The target is the bacterial galactose-6-phosphate isomerase subunit LacB: MKIALGCDHIVTDIKDKLKEKLTKDGHQVIDVGTYDFVRTHYPIFGQNAAELVVNKKADIAVIICGTGVGISNSAQKVKGARVALVRDLTQARFARKQYDANIIAFGGKITGLGIIEEAIDIFIRTKFRGDRKVVEYLDSIVKEYKEVSFAKELKDWDEGKYHD

The starting binder is a nanobody, numbered sequentially along its chain: QVQLQESGGGLVQAGGSLRLSCAKSGRGYTLIVMGWFRQAPGKEREFVAAIRLASGDTNYADSVKGRFTILRDKGMNTAYLQMNSLEPEDTAVYYCAATVTPGMEEEDFLFWGQGTQVTVSS

Co-folded model of the target and the binder:
């Protein structure tokens, strides 16, 4: 399975460990960043991960920041993204089973790596059993989001000036 | 969809210069790396140069080092390839490529332009 993987600078180490696990499990990982601990603008990575999923260049995405709240909200803005911010195995299962979520999000400061890894496995293997009409309706009510340029944020990142 | 459009190709005398441009159009994605590849007749496509858009870090093929310079604009959606001291061996179709990951290997690039012809006459 092709898996997009995104994070902010707070949890790059957790993202790297997840990349290693998912690769060992036989998945193709598309790591959209960030790549070090230099302060960065997490919406870039949340949105790029979501774009890969909605454009069928990845099957699912896994996205992580400190609490998960910021990166999940930014990814959710992409039309066709069905993002679930989870902290336990029950939420991971229902996100797939009931809502056919295509993006799973975590707070790396909230949920331990062992639970994150197991939640990803459950998310991947759980079959959708909900109402496809509900999912299609939810996808249809999100209008095309207005294009946003992150040029300023990229420049600030390059210059070491970025703050969250 | 992301679309990459190359421009600036053409015919030039050996020792001359050309500047290629590649512009991203279409909605979505923030590009992380842009680069250039080339394919000469009867040869496999080869890496030329790439730039990491946030940091400005560059990578060049040994065959073009010191002669070619990859540049980015401040809008982070356009890359340029300044080609100086051109040789007949530089004759190829030049392809712009881009990705949302940090790798600069051919398989890391997700988006490709249609190519622009560069011909260097002796």
């Amino acid at each position: 399975m092709k898996i997009a993987l995104g994070c902010d600078h707070i949890v790059t180490d957790i993202k790297d460990k997840l990349k290693e696990k998912l690769t060992k499990d036989g998945h193709q990982v598309i790591d959209v960043g960030t790549y070090d601990f230099v302060r960065t603008h997490y919406p870039i990575f949340g949105q790029n991960a979501a774009e890969l999923v909605v454009n069928k260049k990845a099957d699912i995405a896994v996205i992580i920041c400190g609490t998960g709240v910021g990166i999940s909200n930014s990814a959710q803005k992409v039309k066709g993204a069905r993002v679930a911010l989870v902290r336990d195995l029950t939420q991971a299962r229902f996100a797939r089973k009931q809502y056919d979520a295509n993006i799973i999000a975590f707070g790396g400061k909230i949920t331990g790596l062992g639970i994150i890894e197991e939640a990803i496995d459950i998310f991947i293997r759980t079959k959708f059993r909900g109402d496809r009409k509900v999912v299609e309706y939810l996808d249809s009510i999100v209008k095309e989001y207005k294009e946003v340029s992150f040029a300023k944020e990229l420049k600030d990142w390059d210059e070491g000036k970025y703050h969250d | 969809q992301v679309q990459l459009q190359e421009s600036g190709g053409g015919l030039v005398q050996a020792g001359g210069s050309l500047r290629l441009s590649c512009a991203k159009s279409g909605r979505g994605y923030t590009l992380i790396v842009m680069g250039w590849f080339r394919q000469a007749p009867g040869k496999e496509r080869e890496f030329v140069a790439a730039i990491r858009l946030a940091s400005g870090d560059t990578n060049y093929a040994d065959s073009v080092k010191g002669r070619f310079t990859i540049l980015r604009d401040k809008g982070m959606n356009t890359a340029y390839l300044q080609m100086n001291s051109l040789e007949p061996e530089d004759t190829a179709v030049y392809y712009c490529a881009a990705t949302v990951t940090p790798g600069m290997e051919e398989e890391d690039f997700l988006f490709w332009g249609q190519g622009t012809q560069v011909t260097v006459s002796s």

All structures and binding effects described here are computed, not measured.

The first variant combines G26K, S55N and V100F. Binder Gly26 (CDR1) and Ser55 (CDR2) graze target Glu147 and Asp158, while Val100 (CDR3) rests against target Asn48 and Leu52. With these replacements, binding would probably be severely compromised. No reliable complex emerges. Phenylalanine may crowd valine's site, but the three effects cannot be separated.

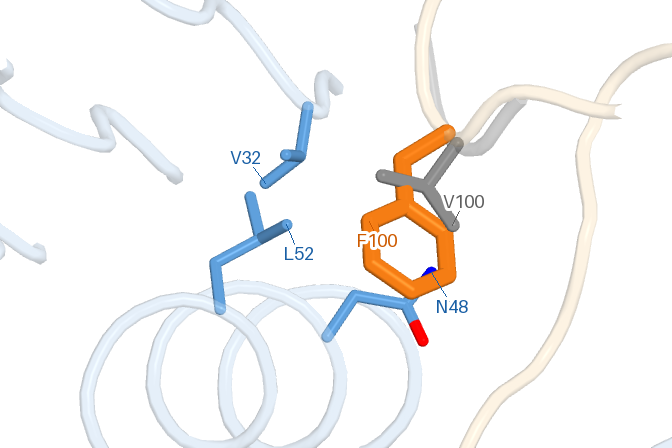
V100F near target Val32, Asn48 and Leu52, with the old side chain gray, the new one orange and target residues blue. Only one of the repeated predictions is pictured each time, with dashes for its possible hydrogen bonds; a bond that most other predictions lack is treated as absent in the text.

Next come G26D, R27D and Y29L in CDR1. Beside Gly26, Arg27 forms a salt bridge with target Glu144. Tyr29 lies against target Glu51 and Leu52, hydrogen-bonding to Asn55 and the Glu51 backbone. Carrying these replacements, the nanobody is probably a far weaker binder than the starting design. Its placement becomes uncertain. The aspartates may repel nearby glutamates, and leucine lacks tyrosine's hydroxyl.

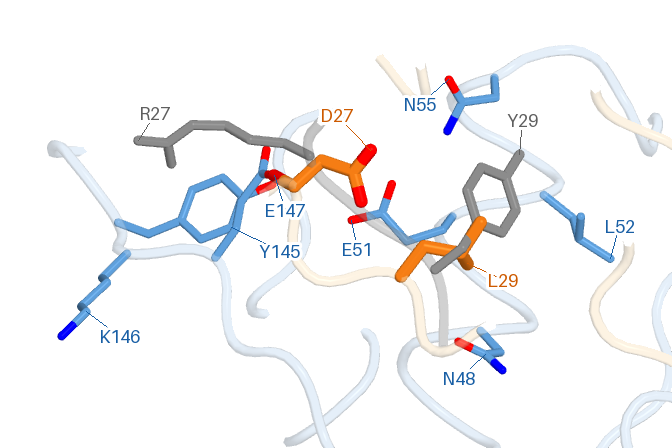
Y29L and R27D near target Glu51, Leu52, Asn55 and Tyr145.

S55Y replaces only the serine that grazes target Asp158. With it, the binder is predicted to hold the target much more firmly. Tyr55 hydrogen-bonds to target Asp36 and Trp157 and leans on Val38 and Trp157, while binder Thr30 gains hydrogen bonds to target Gln47 and Phe150. A long aromatic side chain with a polar tip apparently reaches surface that serine cannot. S55Y is carried forward.

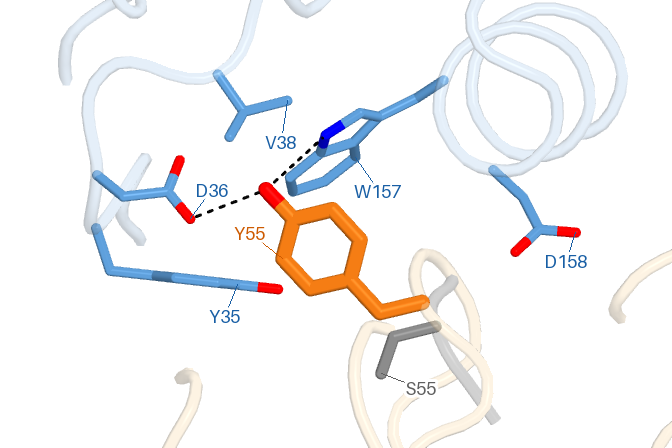
S55Y near target Asp36, Val38, Trp157 and Asp158.

R27K, Y29R and V100H alter the salt bridge to target Glu144 and both binder residues resting on target Leu52. Relative to the best design so far, they greatly weaken the predicted association. No dependable arrangement is found. Lysine preserves the charge, so suspicion falls more on placing polar groups against leucine.

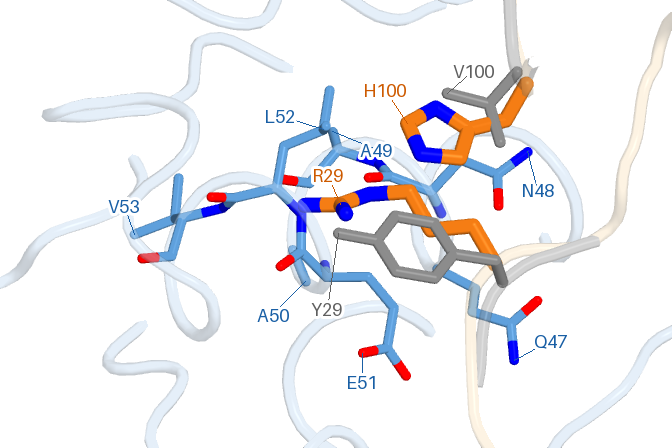
Y29R and V100H, laid onto the earlier design's pose, near target Asn48, Glu51 and Leu52.

R27I changes only the arginine paired with target Glu144. Under this replacement, the interface is expected to become neither stronger nor weaker. Ile27 settles against target Tyr145, suggesting that the salt bridge is dispensable or that nonpolar contact compensates. Arg27 stays.

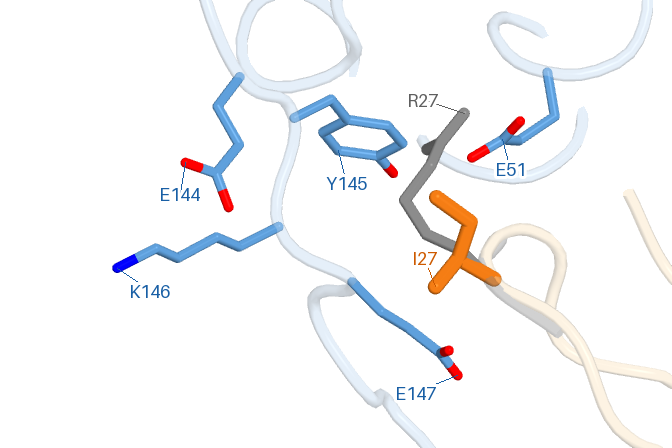
R27I near target Glu144, Tyr145 and Glu147.

The next variant pairs T30S with L110F. Thr30 sits against target Ile44 and Leu154 amid several hydrogen bonds, while Leu110 in CDR3 brushes target Leu52. Introduced together, they are a predicted setback for binding. Phe110 reaches target Ile30, Leu52 and Lys57, but Ser30 keeps only its backbone bond to target Asn48. Losing threonine's methyl group may cost more than the ring adds.

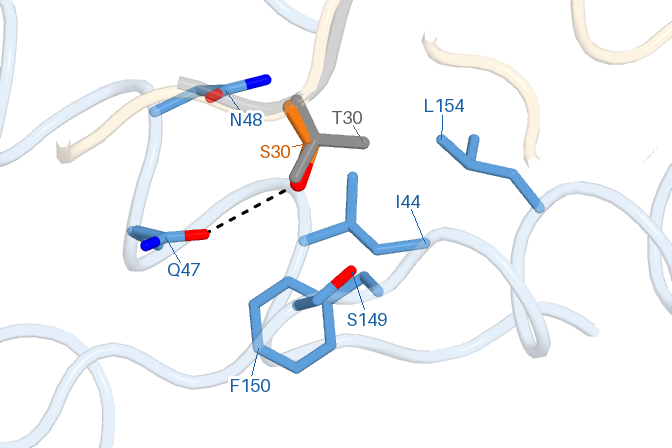
T30S near target Ile44, Gln47, Asn48 and Leu154.

A54P and T101S change a CDR2 alanine against target Trp157 and a CDR3 threonine against target Asp31. If both were made, binding would probably be compromised. Pro54 keeps the tryptophan contact and Ser101 bonds to the Asp31 backbone, but binder Arg27 loses its salt bridge. Since R27I gives that up harmlessly, the contacts offer no clear explanation.

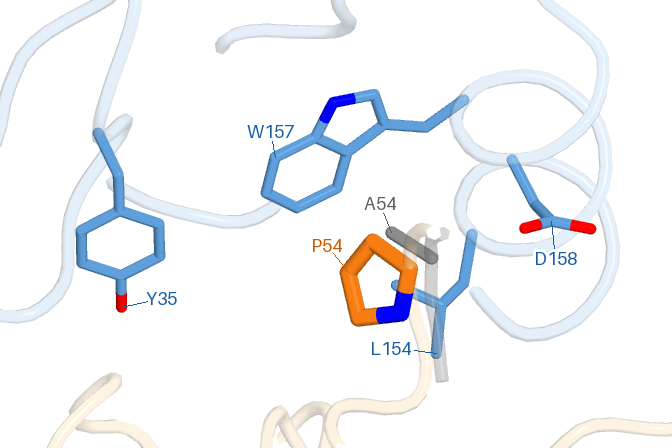
A54P near target Leu154, Trp157 and Asp158.

Y29L and V100T revisit the tyrosine and valine that share target Leu52. Carrying them, the nanobody is probably a far weaker binder than the best design so far. It has no convincing placement. Threonine matches valine's shape but is polar, and leucine lacks tyrosine's ring and hydroxyl, so either could be responsible.

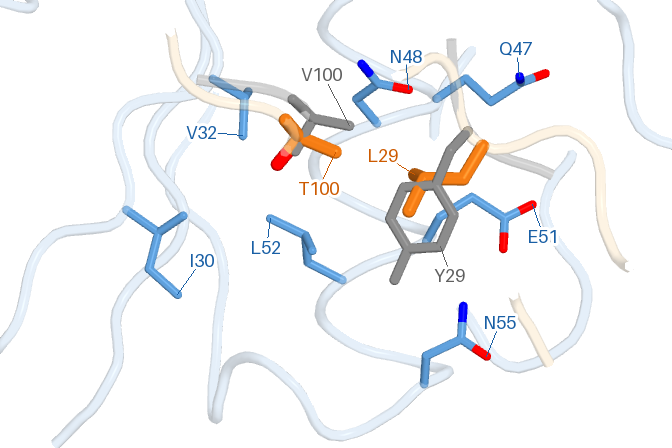
Y29L and V100T near target Asn48, Glu51, Leu52 and Asn55.

L53A, A54G and G56S reshape CDR2, where Leu53 touches target Leu154, Ala54 touches Trp157 and Gly56 skims Asp158. With these, the binder is modelled to hold the target about as firmly. Ala53 meets Trp157, and Gly54 and Ser56 hydrogen-bond to Asp158, but binder Tyr55 loses its bond to target Asp36. Gains and losses seem to cancel, and none of the three is kept.

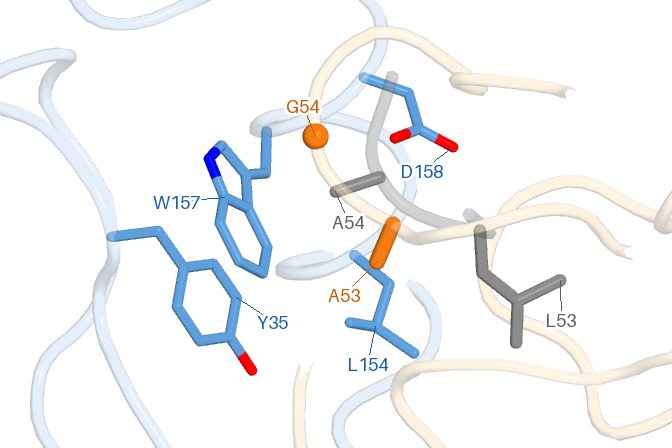
L53A and A54G near target Leu154, Trp157 and Asp158.

A54L and Y55S replace two neighbors on target Trp157, the tyrosine also reaching Asp36 and Val38. Relative to the best design so far, they weaken the predicted association. Leu54 finds target Phe45 and Leu154, but Ser55 makes no lasting contact. The added leucine apparently cannot make up for the missing ring.

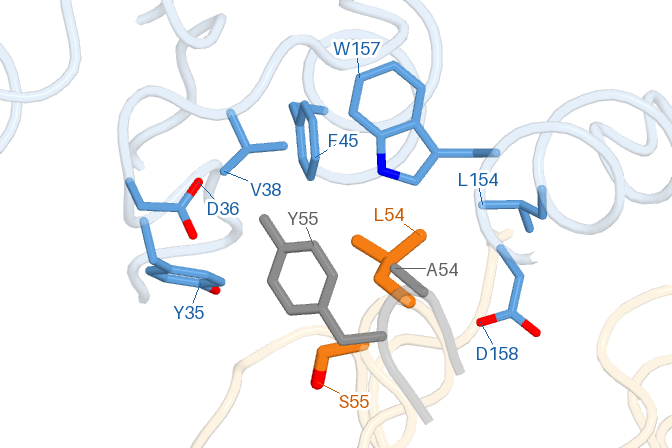
Y55S and A54L near target Asp36, Phe45, Leu154 and Trp157.

A54P returns, now with P102R. Ala54 touches target Trp157, and Pro102 in CDR3 touches target Tyr35. Under this pair, the interface is expected to become stronger. Pro54 spans Leu154 and Trp157, while Arg102 stays against Tyr35 and adds a backbone hydrogen bond to it. Proline may steady its loop, but its poorer showing with T101S leaves the credit with the combination. Both are carried forward.

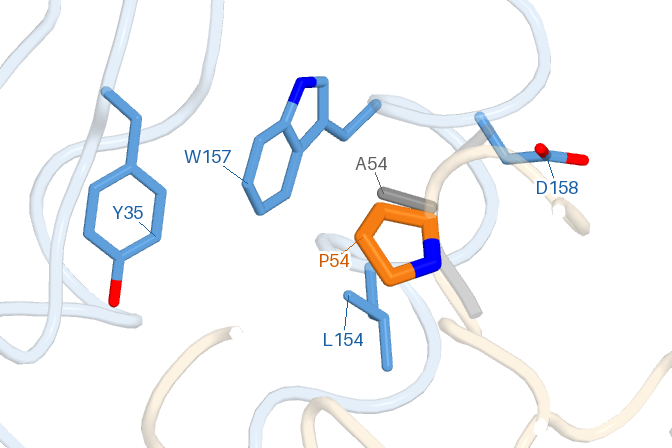
A54P near target Tyr35, Leu154 and Trp157.

Y29F, P54D and V100L follow. Tyr29 bonds to target Glu51 and Asn55, Pro54 covers Leu154 and Trp157, and Val100 meets Asn48 and Leu52. Introduced together, they are a large predicted setback. No credible complex forms. The missing hydroxyl, a charge on a hydrophobic patch and leucine's different branching are all plausible causes.

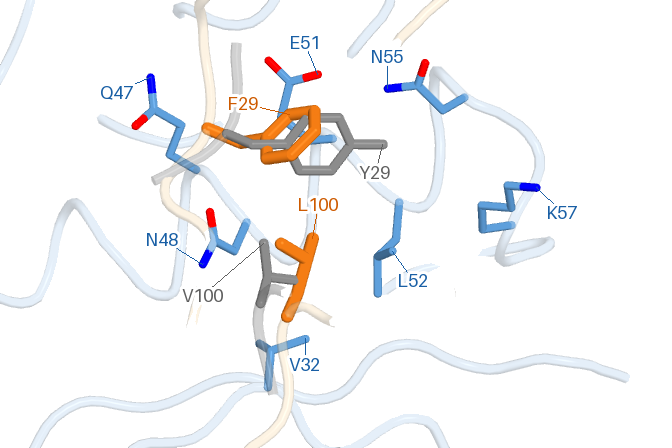
Y29F and V100L near target Asn48, Glu51, Leu52 and Asn55.

R27Y, G56N and V100I alter residues at target Glu144, Asp158 and the Asn48–Leu52 patch, respectively. If they were made, binding would probably be badly compromised. Tyr27 moves onto target Tyr145 and Glu147, Asn56 still only skims Asp158, and Ile100 adds target Val32, while binder Thr30 loses hydrogen bonds. Even slight extra bulk at position 100 may shift the binder, though this is not tested alone.

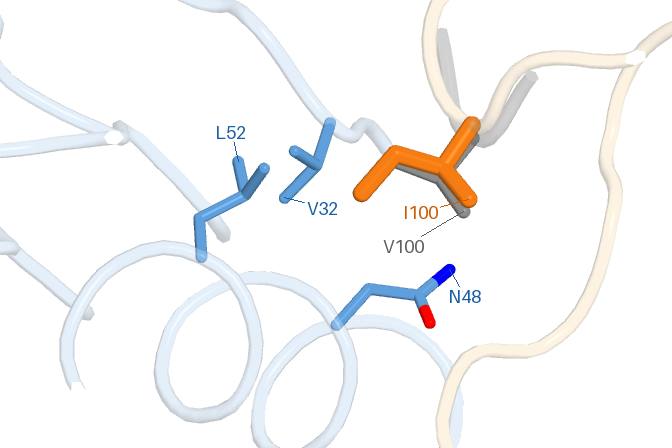
V100I near target Val32, Asn48 and Leu52.

P54A and Y55S restore the starting residues at two positions touching target Trp157. Carrying them, the nanobody is probably a weaker binder than the best design so far. Ala54 and Ser55 make only glancing contacts, and binder Leu53 leaves target Leu154. This again suggests that CDR2 needs enough bulk to cover the tryptophan.

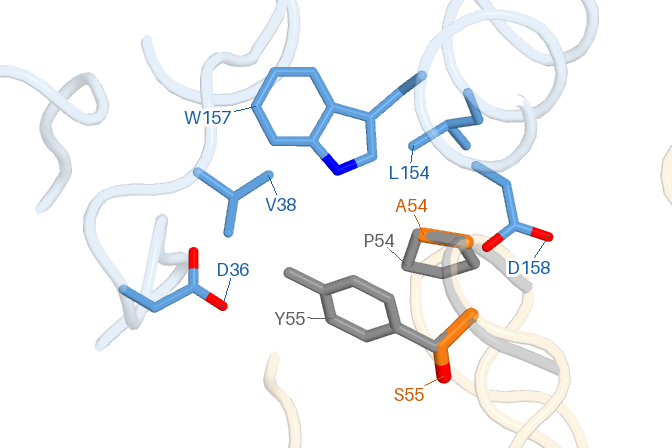
P54A and Y55S near target Leu154, Trp157 and Asp158.

R27Y is now paired with I32W in CDR1. Arg27 pairs with target Glu144, and Ile32 lightly contacts target Ile44, Asn48, Leu154 and Trp157. With these, the binder is predicted to hold the target less firmly. Tyr27 rests on target Glu147, and Trp32 meets target Tyr35, Phe45 and Trp157, while binder Thr30 loses hydrogen bonds. The large indole may displace its loop despite its new contacts.

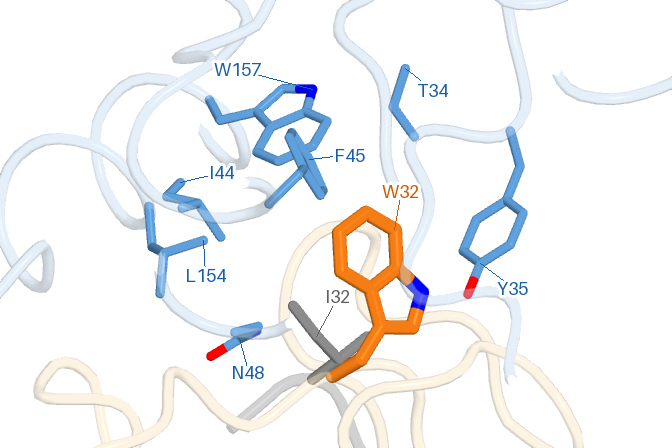
I32W near target Tyr35, Phe45 and Trp157.

G56V, T101S and E105R come next. Gly56 skims target Asp158, Thr101 touches target Val32, and Glu105 in CDR3 has no regular partner. Relative to the best design so far, they strengthen the predicted association. Val56 bonds to Asp158 through its backbone, and binder Ile32 and Leu53 close onto target Trp157. Ser101 makes only faint contact and Arg105 no steady one, while binder Thr30 loses its bonds to target Gln47 and Phe150. Better CDR2 seating or a more positive charge near acidic target residues may help, but neither is isolated. All three are kept.

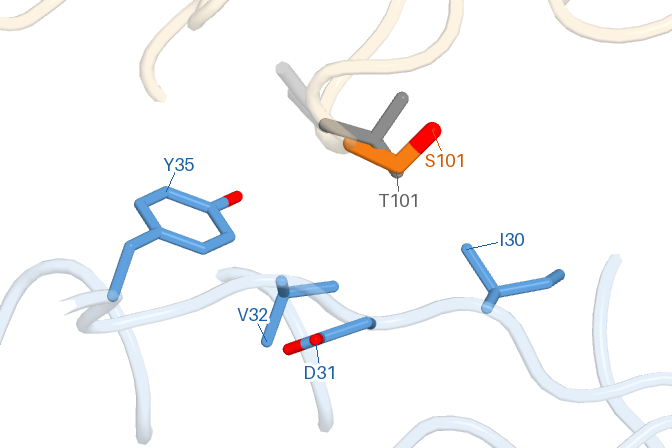
T101S near target Ile30, Asp31, Val32 and Tyr35.

This variant is the best overall. It carries A54P, S55Y, G56V, T101S, P102R and E105R, and is predicted to bind far better than the starting design: QVQLQESGGGLVQAGGSLRLSCAKSGRGYTLIVMGWFRQAPGKEREFVAAIRLPYVDTNYADSVKGRFTILRDKGMNTAYLQMNSLEPEDTAVYYCAATVSRGMREEDFLFWGQGTQVTVSS

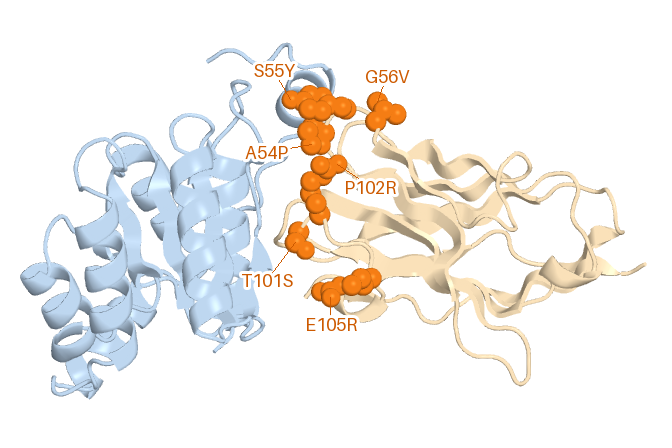
The final complex, with the target pale blue, the binder pale orange and side chains that differ from the start as orange spheres.

The predictions favor a binder that covers two main patches. At target Asn48, Glu51, Leu52 and Asn55, they favor Tyr29, with its ring and hydroxyl, and the compact, nonpolar Val100. Every variant changing either fares far worse, although always with other replacements present. Nearby, Thr30 suits target Ile44 and Leu154, while its bonds to Gln47 appear expendable.

Around target Leu154, Trp157 and Asp158, they favor nonpolar side chains at binder positions 32, 53 and 54, and backbone hydrogen bonds from CDR2 to Asp158. Above all they favor Tyr55, which reaches target Asp36 and gives the only gain traceable to one replacement. Arg102 against target Tyr35 belongs to a favorable pair, and position 27 accepts either arginine or isoleucine.

The predictions argue against shrinking position 55 and, less certainly, against acidic residues in CDR1 or at position 54, a very bulky residue at 32, and altering the size or polarity of Val100. Extra contacts seem to help only when the neighboring residues stay well seated.